The target is an XRE family transcriptional regulator from Alphaproteobacteria.

Target sequence: MNFEQKEALARTRKSDPEAIRARLKAARVVVGLGQKEFAEAVQVKQTTYNSQEIKGRPSLEVIRYLHTNHRIDANFILFGDFVQLPGDIQTALFEALSSHD

Starting nanobody, numbered sequentially along the chain: QVQLQESGGGLVQAGGSLRLSCAASGRTFRILSMGWFRQAPGTEREFVAAISWISRPPYYADSVKGRFTISIDKAKNTVYLQMNSLKPEDTAVYYCAAPAFVSDGRIRRYWGQGTQVTVSS

In silico complex, binder last:
């Protein structure tokens, strides 16, 4: 996958709700938790987290958790930048983003 | 396209330990995480622990924190659950799970057949 293909898949420089939602779901897949368990890990109510994910409006708590515990930073979540990510995290995120069944 | 096989269950006295294993086979290159759930008779399946295959931080249900440890052996495509300080309340069928991503944003899971853990008082 070349750089332009990666930018298209990560929706680099797109911050509309759909782009942020797609990256946030990919991050949660890399973490390996369902919405319930992920909300518990971040220490927010499940209904609150589900709303944040659907609306593409992650709270600071969600963004901080992903950075601190899983090395997935705010620039990826909010803006789709990826070159700053550790190589193993980058690979996993692109695997998750390309799974559209 | 992923098969999961649990092993290591059995009967143990309270305070004892068991180590469960779950081996993954088939299209394992797409597994990004693995976890354990358990189900006692008459209850719904409950989450126990999960670990990211890539980023590696584990997450535990509160009921098992400090007593259970999840780990992986990537070369063997295997996840382990070390269960210490077992209580009768831990008695259940333990299931290994690996997520499959689906189009509506829900996570579906591949499941193993389960392994019985019985903790006598």
């Amino acid at each position: 996958m070349n750089f332009e293909q990666k930018e298209a898949l990560a929706r680099t420089r797109k911050s509309d709700p759909e782009a942020i939602r797609a990256r946030l779901k990919a991050a949660r897949v890399v973490v390996g938790l369902g919405q319930k368990e992920f909300a518990e890990a971040v220490q927010v109510k499940q209904t609150t987290y589900n709303s944040q994910e659907i609306k593409g409006r992650p709270s600071l708590e969600v963004i901080r958790y992903l950075h601190t515990n899983h090395r997935i930073d705010a620039n990826f979540i909010l803006f789709g930048d990826f070159v700053q990510l550790p190589g193993d995290i980058q690979t996993a995120l692109f695997e998750a983003l390309s799974s559209h069944d | 396209q992923v098969q999961l096989q649990e092993s290591g269950g059995g009967l143990v006295q309270a305070g004892g330990s068991l180590r469960l294993s779950c081996a993954a086979s088939g299209r394992t290159f797409r597994i990004l995480s693995m976890g354990w759930f358990r189900q006692a008779p008459g209850t719904e399946r409950e989450f126990v622990a999960a670990i990211s295959w890539i980023s590696r931080p584990p997450y535990y249900a509160d009921s098992v924190k400090g007593r259970f440890t999840i780990s992986i052996d990537k070369a063997k495509n295997t996840v382990y659950l070390q269960m210490n300080s077992l209580k009768p309340e831990d008695t259940a069928v333990y299931y290994c799970a690996a997520p499959a991503f689906v189009s509506d944003g829900r996570i579906r899971r591949y499941w193993g057949q389960g392994t019985q853990v019985t903790v006598s008082s």

All the structures and changes in binding described here come from computation, and none has been measured.

## Trial 1: Y59W

The swap Y59W is predicted to destabilize the complex relative to the starting design, our first reference. In the binder's CDR2 loop, Y59 rests against the target's L33, E37 and A41. The tryptophan variant cannot be placed with confidence, so its contacts are unknown. The larger ring system may fit poorly on a patch that suits tyrosine. Y59 stays.

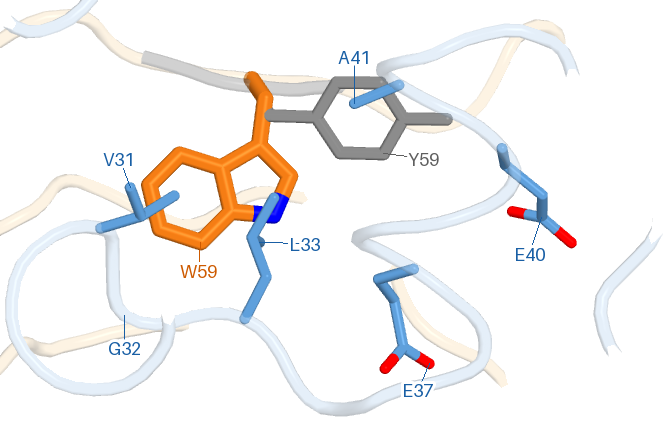
Y59W overlaid on the earlier pose near target L33, E37, E40 and A41, with the old side chain gray, the new one orange and target residues blue. Dashes in these pictures mark polar contacts in a single prediction; the text counts only contacts that most of the models share.

## Trial 2: S33M/S52M/S55N/G105Q

Together, S33M/S52M/S55N/G105Q are predicted to destabilize the complex. In the reference, CDR2's S52 hydrogen bonds to the backbone of target V30 and touches V31, while S55 hydrogen bonds to target H70. S33 in CDR1 grazes target V29, V31 and G32, and G105 in CDR3 grazes target K25 and R28.

Every swap enlarges a small residue, and methionine cannot reproduce the hydrogen bond from S52's hydroxyl. Crowding or lost bonding could be responsible, but the variant has no reliable pose and no single swap can be blamed. All are dropped.

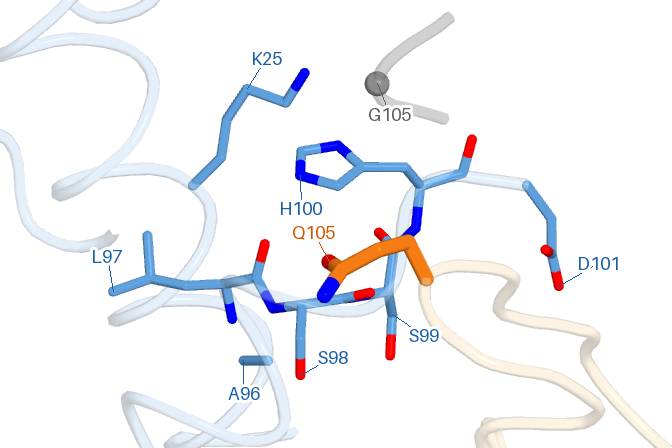
G105Q laid onto the earlier pose, with target K25 and A96 through D101.

## Trial 3: L32F/S52N

The pair L32F/S52N is predicted to stabilize the complex. In CDR1, L32 lies against target A92 and A96, whereas F32 meets A92 and E95. In CDR2, N52 keeps the serine's hydrogen bond to the backbone of target V30, though the packing against V31 goes.

A phenyl ring offers a broad face to an alanine and the carbon stem of a glutamate, and an amide is a natural partner for exposed backbone. This trial alone cannot divide the credit. Both swaps enter the reference.

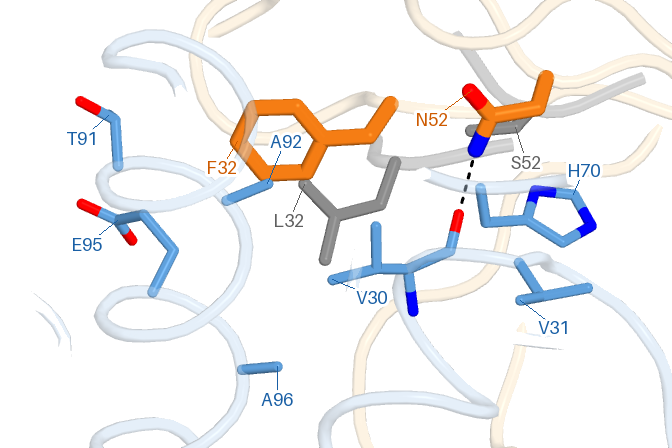
L32F and S52N with target V30, V31, H70, A92, E95 and A96.

## Trial 4: F32W/S55H

With F32W/S55H, the prediction is a less stable complex. The binder's F32 had been lying against target A92 and E95, and its S55 had been hydrogen bonded to target H70. Histidine can also form hydrogen bonds, but with a different reach, and tryptophan needs more room than phenylalanine. Either might disturb the fit, and no dependable pose emerges to tell us which. The reference is unchanged.

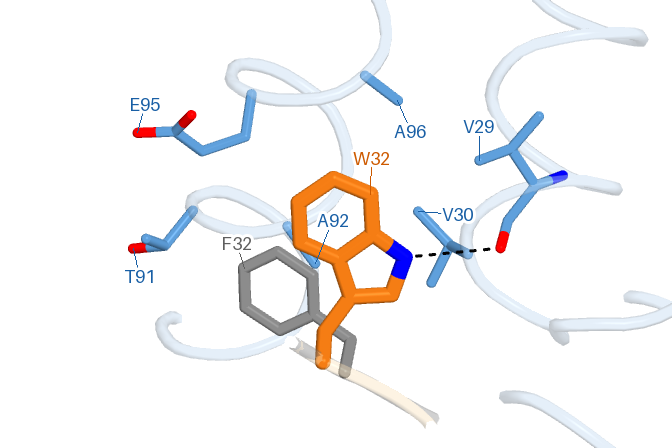
F32W among target V29, V30, A92, E95 and A96.

## Trial 5: R30N/F32L

R30N/F32L is predicted to destabilize the complex. Both CDR1 positions face target E95 in the reference: R30 forms a salt bridge with it, and F32 leans on it and on A92. Asparagine is short and neutral, so it cannot make that bridge, and leucine gives up the ring. Weakening the hold on E95 is a plausible cause, although the variant's placement is uncertain. Neither swap is kept.

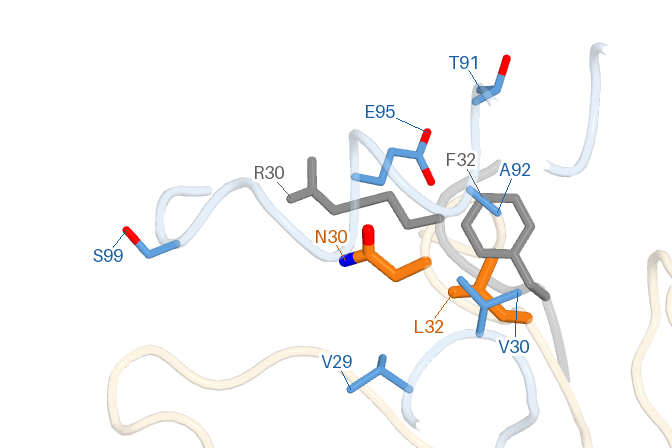
R30N and F32L near target V30, A92, E95 and S99.

## Trial 6: R30N/N52M/S55D/P57Y

The set R30N/N52M/S55D/P57Y is predicted to destabilize the complex severely. It removes the charge that pairs binder R30 with target E95 and the amide that bonds binder N52 to the backbone of target V30. It also puts a charge at binder position 55 and a large ring at 57, where serine had bonded to target H70 and proline had touched N69 and H70. Several polar anchors are altered at once, and without a trustworthy pose their effects cannot be separated. The set is discarded.

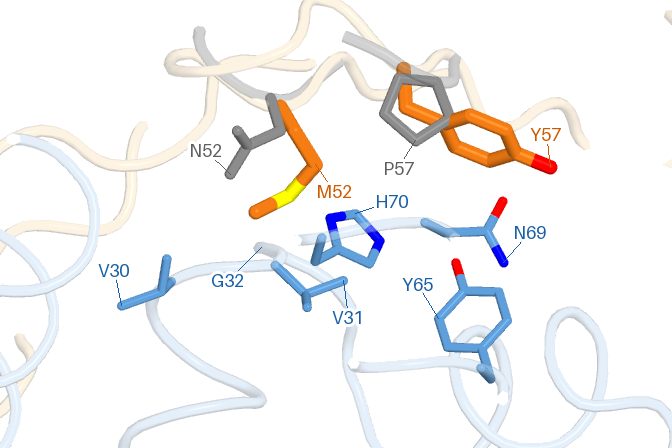
P57Y and N52M overlaid on the earlier pose, with target V30, V31, N69 and H70.

## Trial 7: G105Y

G105Y is predicted to leave the stability of the complex about the same. In the reference, this CDR3 glycine hydrogen bonds through its backbone to target R28. Tyrosine loses that bond and only brushes target K25, R28 and Q35. There seems to be room for a ring here, but little for it to grip. G105 remains.

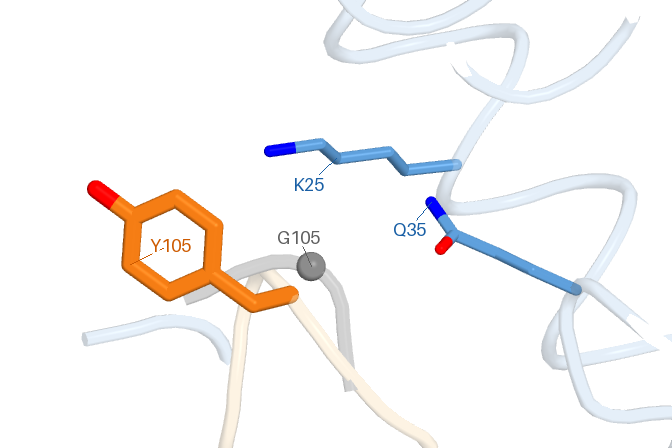
G105Y beside target K25 and Q35.

## Trial 8: F32L

On its own, the reversal F32L is predicted to destabilize the complex. The binder's phenylalanine touches target A92 and E95, while leucine touches V30 and A92 and no longer reaches E95. This isolates half of trial 3: with N52 present, phenylalanine is the preferred residue, perhaps because its flat ring covers more of the target helix. The reference keeps F32.

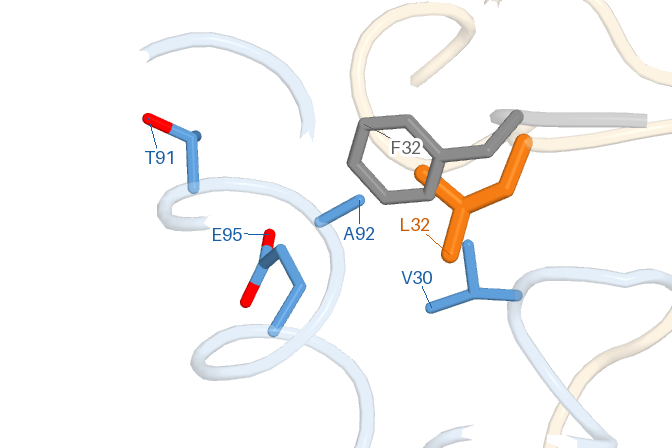
F32L with target V30, T91, A92 and E95.

## Trial 9: N52Y

A large destabilization is predicted for N52Y. The binder's N52 hydrogen bonds to the backbone of target V30, and the tyrosine variant finds no convincing pose. Tyrosine has a hydrogen bonding group too, but it sits at the far end of a rigid ring. Since serine and asparagine both make the bond, the site probably calls for a short polar side chain. N52 is retained.

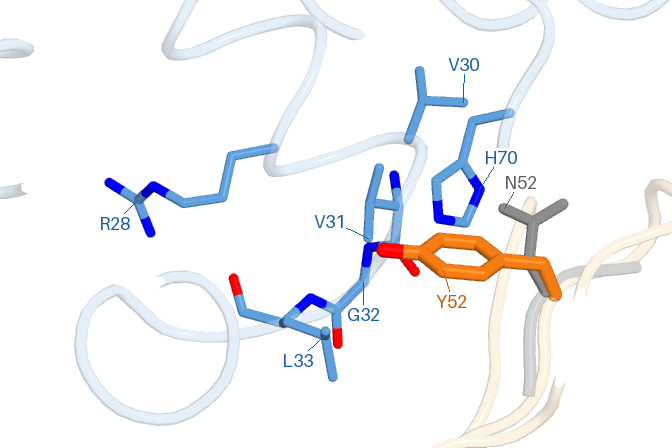
N52Y laid onto the earlier pose near target V30, V31, G32, L33 and H70.

## Trial 10: S55H/S103Y

S55H/S103Y is predicted to destabilize the complex sharply. The binder's S55 bonds to and rests against target H70, while S103 in CDR3 has no lasting contact with the target. The variant cannot be positioned reliably. S55H also appeared in trial 4, which makes it a suspect, but a tyrosine at 103 could clash or reshape its loop. Both serines stay.

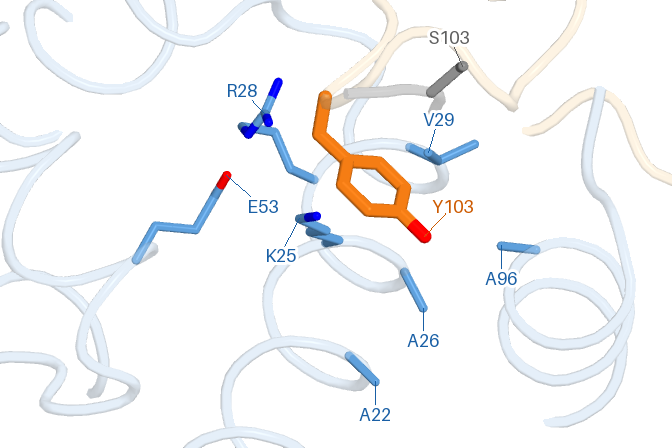
S103Y overlaid on the earlier pose, with target K25, R28, V29 and A96.

## Trial 11: I54W

The single swap I54W is predicted to destabilize the complex. I54 in CDR2 nestles against target D88 and I89, where it can meet another aliphatic side chain. Tryptophan is also hydrophobic but much wider, and its pose is unresolved. Shape likely matters more here than added nonpolar surface, and the reference keeps I54.

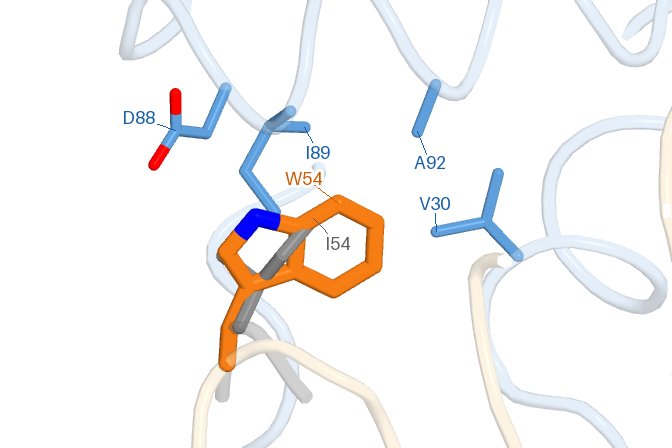
I54W laid onto the earlier pose beside target V30, D88, I89 and A92.

## Trial 12: S33A/R56G/P57V/R108K

In combination, S33A/R56G/P57V/R108K are predicted to stabilize the complex. Binder A33, like the serine before it, only skims the target near V31 and G32. V57 touches target H70, where proline touched both N69 and H70. Binder positions 56 and 108 make no persistent contact before or after.

The clearest gain is at the unchanged binder N52, which now also hydrogen bonds to the backbone of target V31 and rests against H70. Adding a glycine and removing a proline may let CDR2 settle more closely, though no swap is tested alone. All four join the reference.

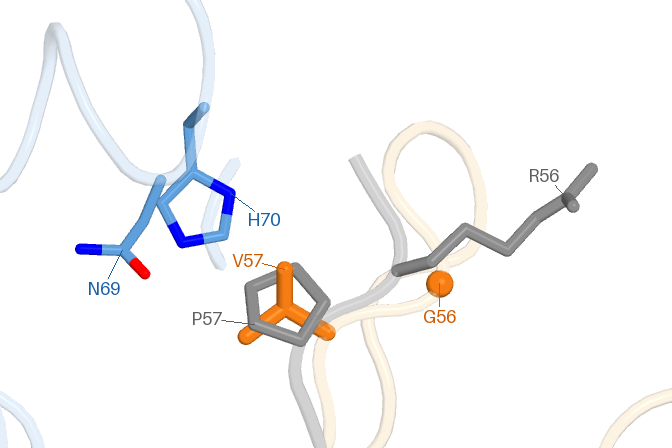
P57V and R56G near target N69 and H70.

## Trial 13: N52R/I54P/S55G/V57T

The CDR2 swaps N52R/I54P/S55G/V57T are predicted to destabilize the complex greatly. In the reference, binder N52 bonds to the backbone of target V30 and V31, I54 meets target D88 and I89, and S55 and V57 engage target H70. Arginine is far longer than asparagine, proline constrains the backbone, glycine has no hydroxyl, and threonine makes a nonpolar contact more polar. Any of these could explain why no credible pose remains. None is carried forward.

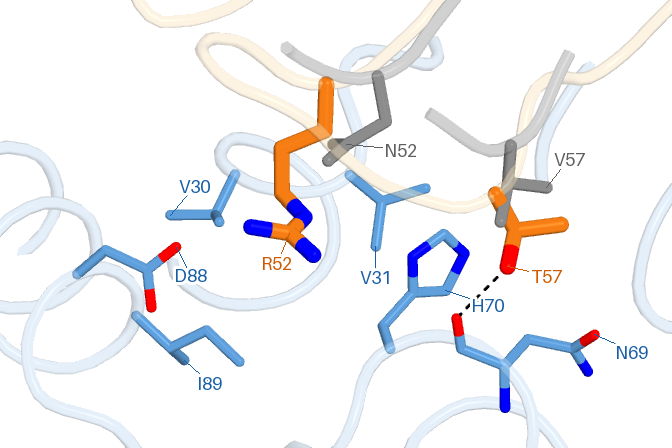
N52R and V57T with target V30, V31, N69, H70, D88 and I89.

## Trial 14: A100I

For A100I, the predicted stability is essentially unchanged. This CDR3 alanine lightly touches target V29 and S99, and isoleucine makes no consistent contact. Elsewhere, binder A33 gains packing against target G32, and binder F101 against V29 and G32. Meanwhile, binder F29 and F32 lose target E95, and framework F47 loses target L33. The gains and losses appear to cancel, and A100 stays.

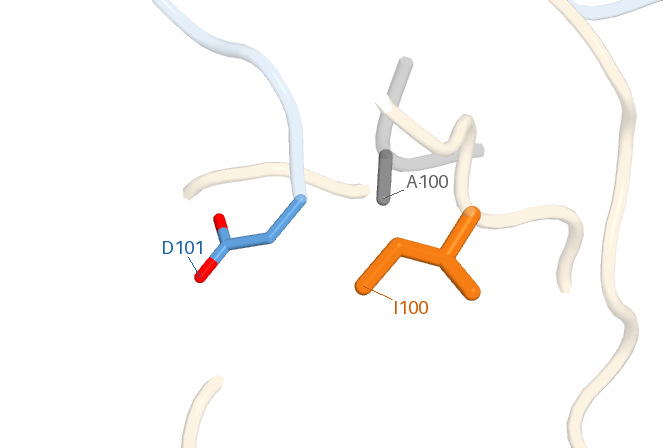
A100I beside target D101.

## Trial 15: F29T/F32N/S55Y/Y59E

F29T/F32N/S55Y/Y59E is predicted to destabilize the complex by a wide margin. In the reference, binder F29 touches target E95, and F32 spans target V29, V30, A92, E95 and A96. Binder S55 bonds to target H70, and Y59 covers target L33, E37 and A41 while hydrogen bonding to E40.

The swaps strip away three aromatic rings, enlarge the serine and place a negative charge near the target's E37 and E40. Lost packing and repulsion are both reasonable guesses, but the pose is too uncertain to confirm either. The reference stands.

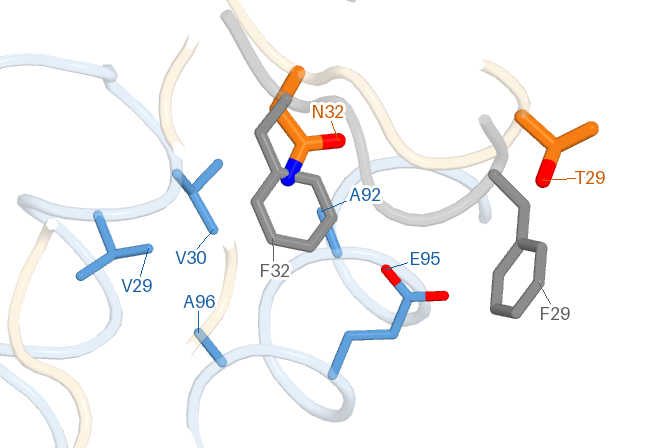
F32N and F29T near target V29, V30, A92, E95 and A96.

## Trial 16: V102T

V102T is predicted to stabilize the complex. The CDR3 valine lies against target K25 and V29, while the threonine has no sustained contact and the binder shifts its pose. Binder A33 now meets target G32, and F101 gains packing against target V29 and E95. Binder F29 loses target E95, F32 loses A92, and R30 loses a hydrogen bond to target S99.

Threonine resembles valine in shape but tolerates water better, which may suit the new arrangement. The contacts alone do not explain the gain. T102 becomes part of the reference.

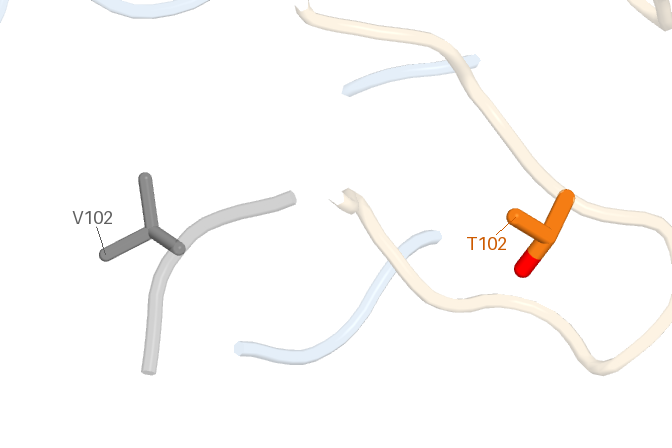
V102T with the old binder laid onto the new pose and no target residue close enough to draw.

## Trial 17: F101L

The CDR3 swap F101L is predicted to stabilize the complex. Phenylalanine touches target V29, E95, A96 and S99, whereas leucine retains only E95. Binder P99 gains contact with target G32. However, F47 loses target L33, S55 loses its packing against H70, and G105 loses a backbone hydrogen bond to target H100 in this comparison. The smaller side chain may ease the loop's fit, but the contacts give no clear reason. L101 is kept.

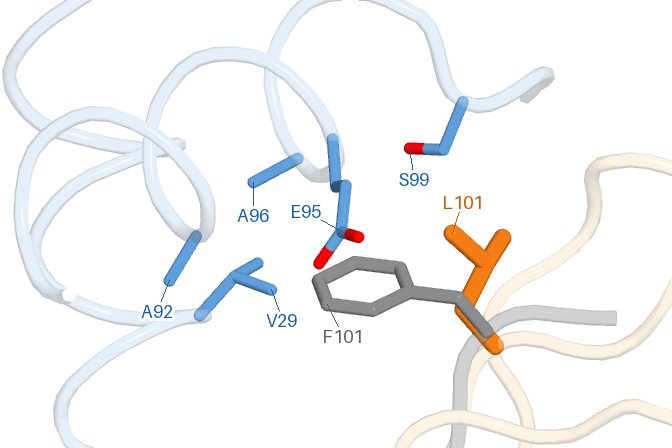
F101L with target V29, A92, E95, A96 and S99.

## What this target wants from a binder

The best design overall carries L32F/S33A/S52N/R56G/P57V/F101L/V102T/R108K. It is predicted to form a far more stable complex than the starting nanobody, with a confidently modelled interface.

Final sequence: QVQLQESGGGLVQAGGSLRLSCAASGRTFRIFAMGWFRQAPGTEREFVAAINWISGVPYYADSVKGRFTISIDKAKNTVYLQMNSLKPEDTAVYYCAAPALTSDGRIKRYWGQGTQVTVSS

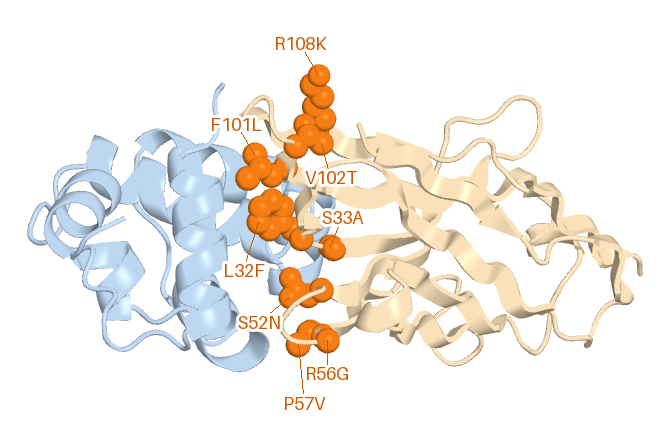
The whole final complex, with the target pale blue, the binder pale orange and the side chains that differ from the start as orange spheres.

In CDR2, the predictions favor compact polar residues at binder positions 52 and 55: asparagine for the backbone of target V30 and V31, and serine for target H70. Around them, binder I54 supplies aliphatic packing against target D88 and I89, and V57 against N69 and H70. Binder Y59 combines a ring for target L33 and A41 with a hydrogen bond to E40, while framework F47 meets target E37.

In CDR1, the favored design keeps the positive R30 paired with target E95, and a phenylalanine at 32 that ends up against target V29 and V30. In CDR3, the predictions prefer leucine at 101, beside target E95, and threonine at 102. Binder A33 and P99 touch target G32, and I107 covers target V29, A96 and S99. Binder R106 lies against target H100, and the final model also shows a backbone hydrogen bond between binder G105 and that histidine.

The predictions argue against extra bulk in CDR2, where N52Y, I54W and Y59W each lose ground alone. Replacing binder R30 or S55 also looks risky, although those swaps appear only in combinations. More contact is not always favored either: positions 101 and 102 both fare better with side chains that touch less of the target.